The target was a phage tail collar domain-containing protein from Alphaproteobacteria, possibly a single domain of the full protein. Its site combined a largely hydrophobic helical patch with neighboring loops.

Target sequence: MCLNPQTARAQVEPFIAQIATFGFNFCPNGWAPLNGQLIPINQNQALFALLGTYYGGNGTTNFALPTAKPIFSATGFPLTQCIALFGVFPSRN

Starting nanobody (VHH) sequence: QVQLQESGGGLVQAGGSLRLSCAVSGSISSILKLGWYRQAPGKQREFVASITVFDLISYRDSVKGRFTISRDNAKNTVYLQMNSLKPEDTAVYYCNAQSASSRDPTSVDNYWGQGTQVTVSS

The predicted pose of the binder on its target:
Amino acid sequence: MCLNPQTARAQVEPFIAQIATFGFNFCPNGWAPLNGQLIPINQNQALFALLGTYYGGNGTTNFALPTAKPIFSATGFPLTQCIALFGVFPSRN
Amino acid sequence: QVQLQESGGGLVQAGGSLRLSCAVSGSISSILKLGWYRQAPGKQREFVASITVFDLISYRDSVKGRFTISRDNAKNTVYLQMNSLKPEDTAVYYCNAQSASSRDPTSVDNYWGQGTQVTVSS
């Protein structure tokens, strides 16, 4: 780990609900894979406020994350798509 | 502090239509999602429809195709157009707003209106 507390400001928090593609085969801490899975509202209230049940779920206890189509590198290896569960609220000026 | 006031409920025959309105006031710029829930006597409150700040629209499956949520930002009002009403749609309808918490990225504040009665007779 090359991070120093005094220089940690170089790392920018994602927007909540931001989707990113990673070169490794897992979603890092604070991100979830885009498999259309149901997740609880109680522990994901900010994400629920941004997505609603647009991708599924009952809107009372749970909601669904998007399902991403697979993306592959030029050499055919799959790339990992994830959604941020935590971060800054986006705004629409 | 967000205030919500519903209107437009009433008694209607099956197959008829109603339009609910929810006037929104207060700290409007922090609102992330507006929506409608309903509760029939003796039943749990259930999701009906919502629209997010990004205009993502969601519906409960049983109302999809019959109900339409929309908003008018100039009037700070969200609407629920209810067509092809069925007796099963009888409930108190509540407007809901979720607004951003400036201190907790996993939390929102929830605000509810007082509700408006919709009764659909056969």

All structures and binding effects were computed, and none was measured experimentally. Numbering ran sequentially along each chain, without an antibody numbering scheme. At the start, the binder's CDR1 lay against the target's F48, A49, L50 and F89, while CDR3 reached Q45, A46, A49, F86 and F89. CDR2 covered target residues L50, L51, T53, Y54 and P90 and formed a salt bridge with R92. Each candidate was compared with the baseline, the best design up to that point.

The first candidate carried N110W in CDR3, where the asparagine had no steady contact with the target. It ranked better and became the baseline. The tryptophan hydrogen-bonded to target Q45 and packed against F48, suggesting that a large ring with a hydrogen-bond donor reached surface the shorter amide could not.

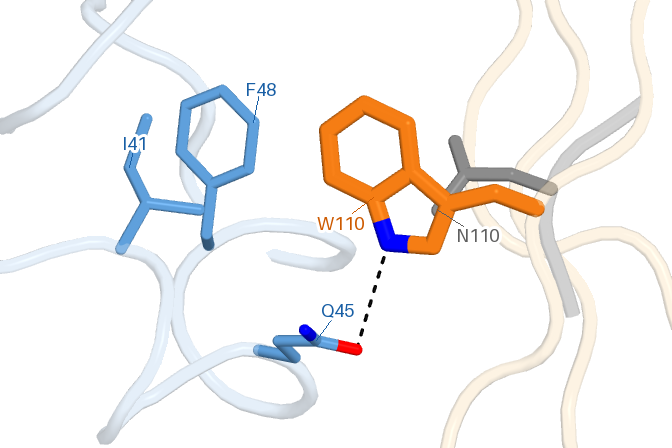
Binder edit N110W beside target I41, Q45 and F48, with the old side chain gray, the new one orange and target residues blue. Only one of the repeated predictions is pictured each time, with dashes for its possible hydrogen bonds; the text follows the consensus of the predictions, so the two can differ.

V53R replaced a CDR2 valine that only grazed target R92. The candidate was predicted to bind far worse, and no reliable pose emerged. A positive charge next to the target's arginine may have been repelled.

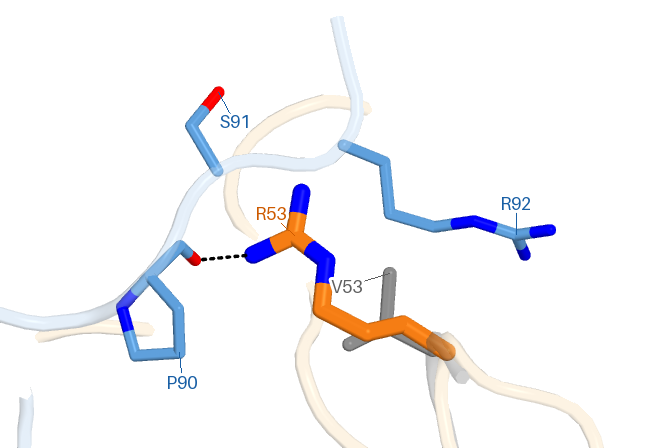
Binder edit V53R with target P90, S91 and R92.

In CDR1, K33R exchanged a lysine that rested on target F48 and A49. The ranking was essentially unchanged, and the baseline stayed. Arginine kept both contacts, probably because either long side chain could lie along this surface, and binder Q98 picked up target A49.

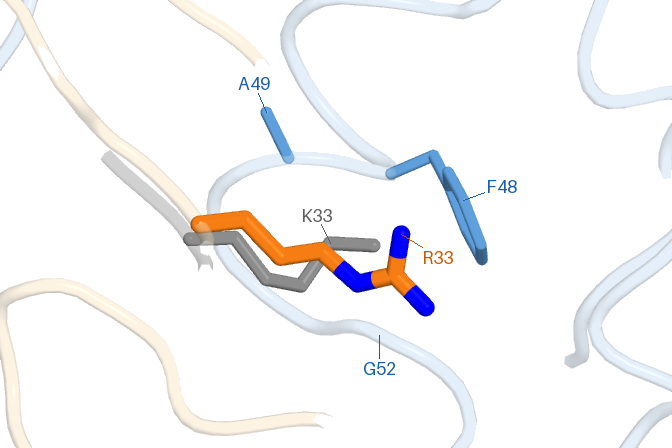
Binder edit K33R with target F48, A49 and G52.

L56V shortened a CDR2 leucine that packed against target L51 and Y54. This candidate came out far behind in the prediction and could not be placed with confidence. Valine, although hydrophobic, may have lacked the reach to cover both residues.

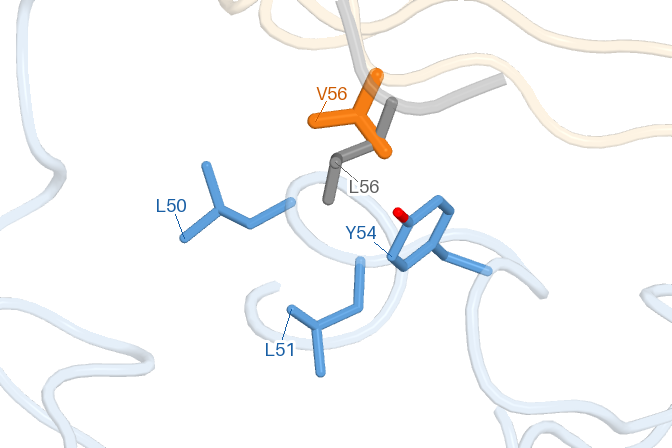
Binder edit L56V with target L50, L51 and Y54.

The next candidate combined L32N and S58R. Binder L32 had touched target A49 and F89, while binder S58 lay against T53 and hydrogen-bonded to the backbone of T53 and Y54. The pair ranked far worse, with an uncertain pose. Lost hydrophobic packing or crowding by the arginine could have been responsible, but the effects were not separated.

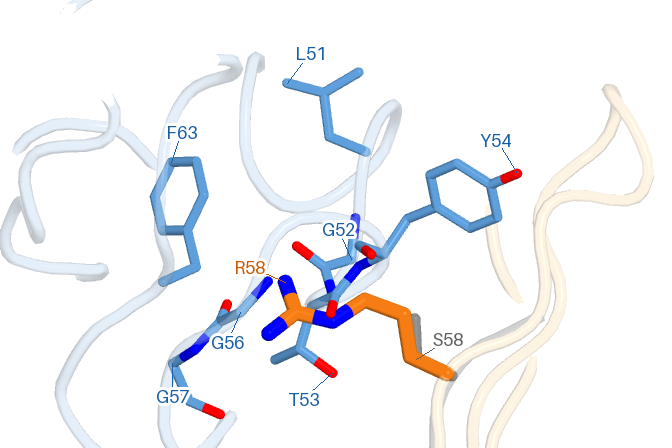
Binder edit S58R, laid onto the earlier design's pose, with target L51, G52, T53, Y54, G56, G57 and F63.

K33V put a short, branched residue in place of the lysine lying on target F48 and A49. The result was a much poorer predicted binder with no dependable pose. Since arginine had been tolerated, valine was perhaps too short or wrongly shaped.

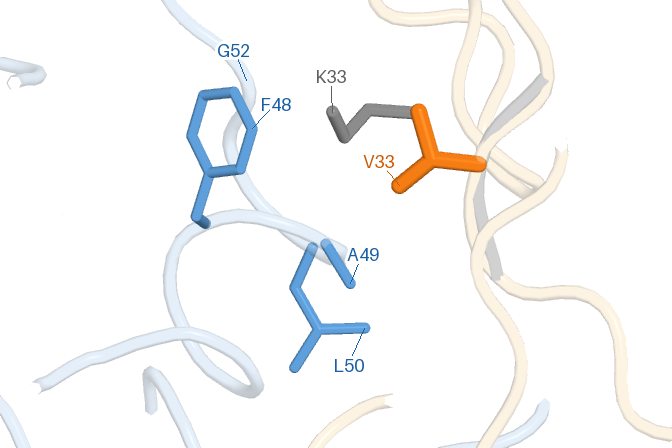
Binder edit K33V, laid onto the earlier design's pose, with target F48, A49, L50 and G52.

F54E altered a CDR2 phenylalanine that packed against target L50, P90 and R92 and made a backbone hydrogen bond to R92. The edit was expected to hurt greatly, and the pose was unresolved. Any attraction to R92 apparently failed to offset the loss of nonpolar cover over L50.

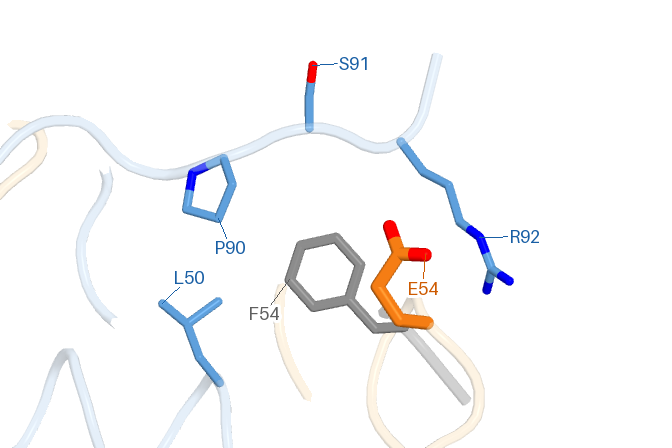
Binder edit F54E, laid onto the earlier design's pose, with target L50, P90, S91 and R92.

F54K placed the opposite charge at the same position, against target L50, P90 and R92. It too ranked far worse and gave no trustworthy pose. With both charges disfavored, the position seemed to need a hydrophobic side chain.

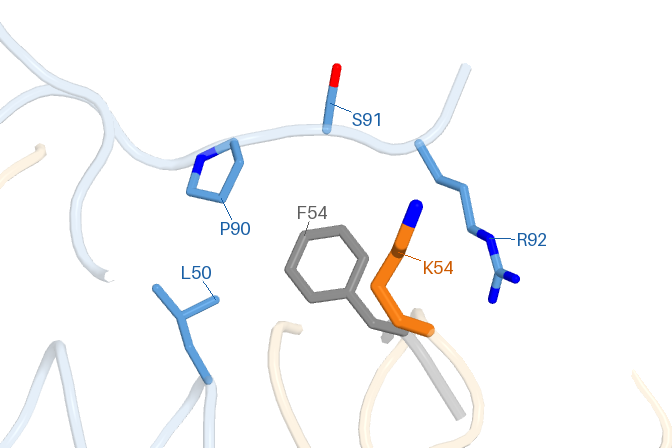
Binder edit F54K, laid onto the earlier design's pose, with target L50, P90, S91 and R92.

Another candidate paired K33R, at the contact with target F48 and A49, with F54L, at the contact with L50, P90 and R92. It was predicted to bind better, and both edits entered the baseline. Binder R33 kept the lysine's contacts, and L54 retained L50 and the backbone bond to R92 but gave up the other packing. Binder T52 gained a hydrogen bond to the target's L50 backbone, and Q98 regained A49, while V108 lost F89. Because K33R alone had been neutral, the gain probably came from F54L or the combination, with the smaller leucine perhaps letting CDR2 settle more snugly.

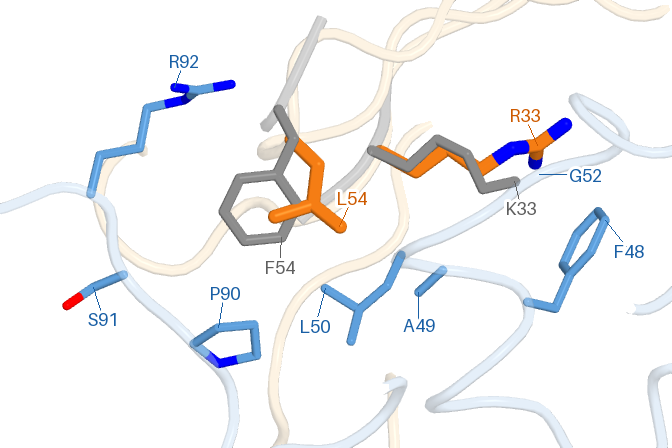
Binder edits F54L and K33R with target F48, A49, L50, G52, P90, S91 and R92.

L56R introduced a long, charged residue where leucine met target L51 and Y54. The prediction put it far behind. Arginine still touched Y54 but lost L51. Together with the valine result, this suggested that the site needed both leucine's reach and its nonpolar character.

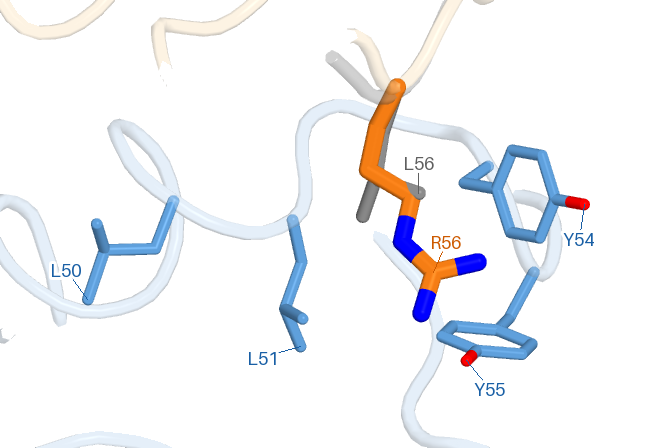
Binder edit L56R with target L50, L51, Y54 and Y55.

S58N and A100T were tried together, changing the serine bonded to the target's T53 and Y54 backbone and the CDR3 alanine touching F89. The candidate ranked worse. Both new residues kept those contacts, and the asparagine added packing on Y54. Target Q45 lost its hydrogen bond with binder W110 and gained one with the V108 backbone. These shifts did not clearly explain the decline or implicate either edit.

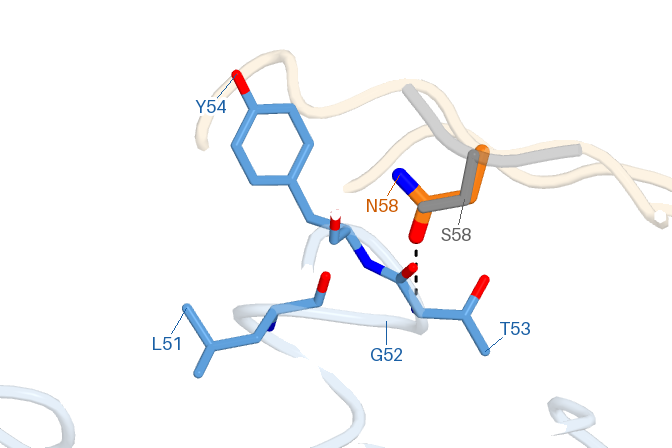
Binder edit S58N with target L51, G52, T53 and Y54.

L32I and V108I placed isoleucine at positions that had touched target A49 and F89, and target Q45, respectively. This pair was predicted to bind far worse, leaving the pose in doubt. Both edits preserved hydrophobicity, so shape or bulk was the likelier problem, though neither was tested alone.

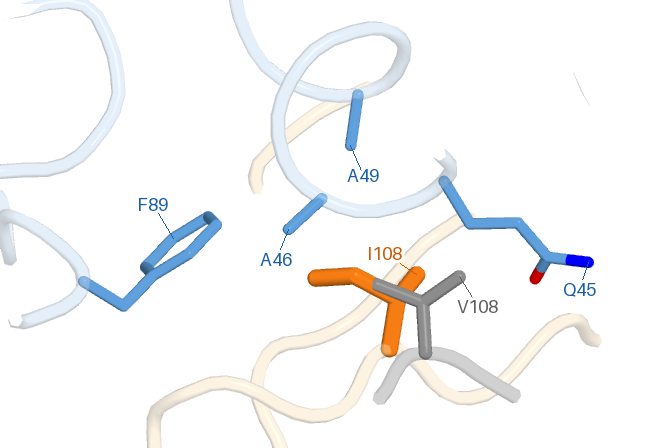
Binder edit V108I with target Q45, A46, A49 and F89.

Q98F and A100R enlarged the CDR3 residues lying on target F48 and A49 and on target F89, respectively. The candidate came out far behind in the prediction. Those contacts persisted and binder V108 regained F89, but W110 lost its packing on F48. The phenylalanine may have displaced the tryptophan, or the charge may have suited F89 poorly.

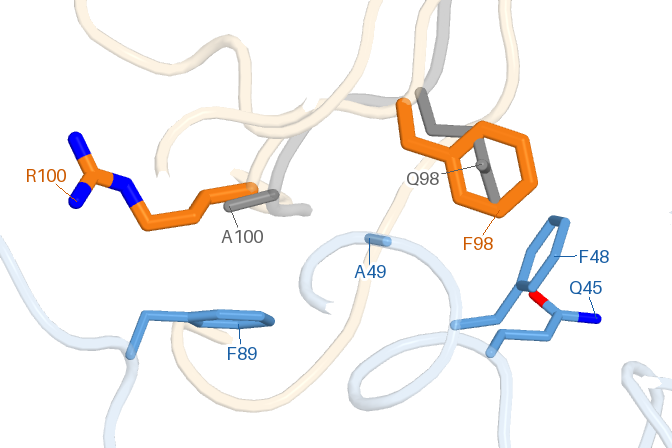
Binder edits Q98F and A100R with target Q45, F48, A49 and F89.

T52I replaced a CDR2 threonine that packed against target L50 and hydrogen-bonded to its backbone. It ranked far worse, and no pose could be assigned reliably. Isoleucine lacked the hydroxyl and added bulk, either of which could have disturbed this close contact.

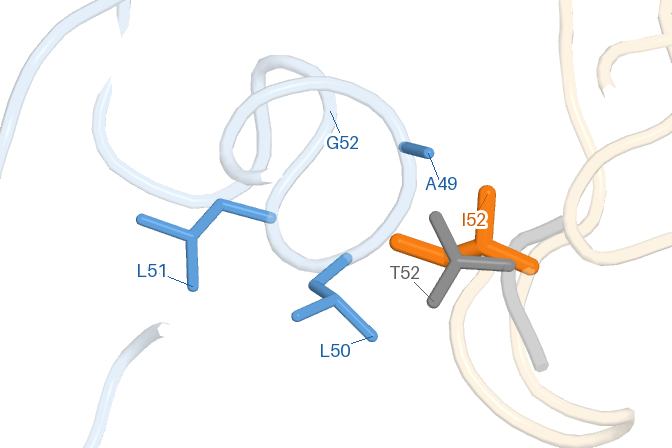
Binder edit T52I with target A49, L50, L51 and G52.

R33H substituted histidine for the arginine on target F48 and A49. Predicted binding was about the same, so arginine was retained. Histidine kept the packing and added hydrogen bonds to the backbone of both residues, while binder Q98 lost A49. The gains and losses may have canceled.

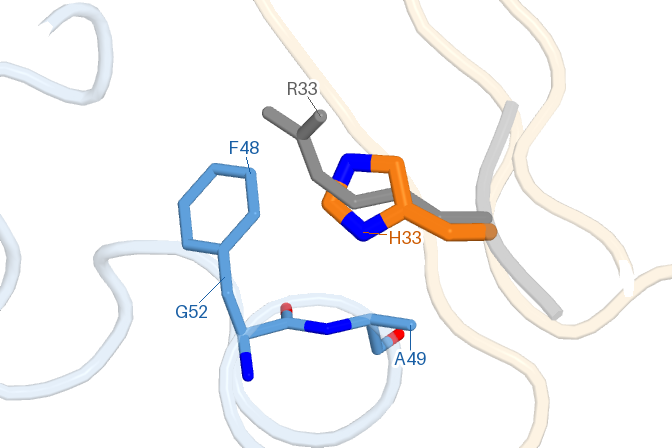
Binder edit R33H with target F48, A49 and G52.

A100I enlarged the alanine that touched target F89. The edit was expected to help and was carried forward. Isoleucine stayed on F89, and binder V108 regained contact with it, suggesting fuller nonpolar cover of the aromatic ring.

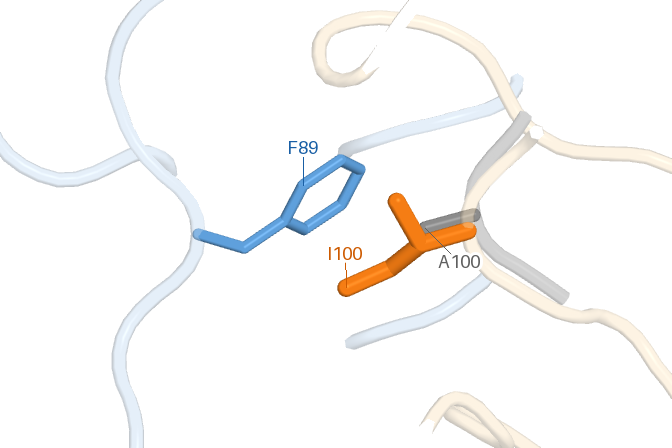
Binder edit A100I with target F89.

This candidate was the best overall, carrying K33R, F54L, A100I and N110W. It ranked far better than the starting design, and its interface was predicted with confidence.

Final sequence: QVQLQESGGGLVQAGGSLRLSCAVSGSISSILRLGWYRQAPGKQREFVASITVLDLISYRDSVKGRFTISRDNAKNTVYLQMNSLKPEDTAVYYCNAQSISSRDPTSVDWYWGQGTQVTVSS

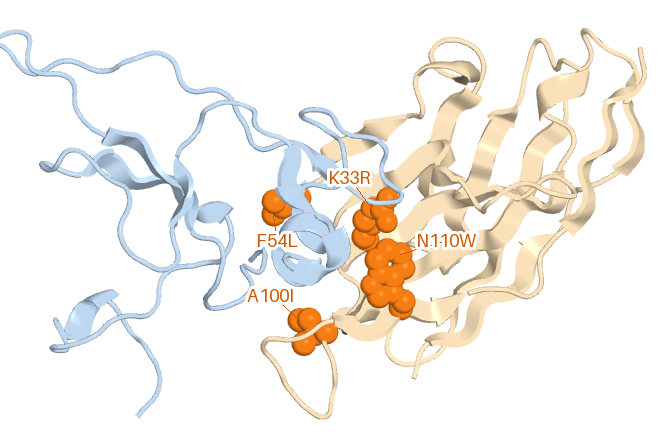
The final complex, with the target pale blue, the binder pale orange and side chains differing from the start as orange spheres.

Overall, the predictions favored well-fitted hydrophobic side chains on the binder: leucine at 54 against target L50, leucine at 56 against L51 and Y54, isoleucine at 100 against F89, and tryptophan at 110 against F48 and Q45. Binder L32 and V108 completed the cover of target A49 and F89, although they were edited only in pairs. Binder position 33 accepted lysine, arginine or histidine over F48 and A49.

Polar contacts accompanied this packing. Binder T52 and S58 hydrogen-bonded to the target backbone, as did framework Y37 at G59, and binder D55 paired with target R92. The predictions disfavored charge at binder position 54, arginine at 53 or 56, valine at 33 or 56, and isoleucine at 52, so hydrophobicity appeared to help only where size and shape also fitted.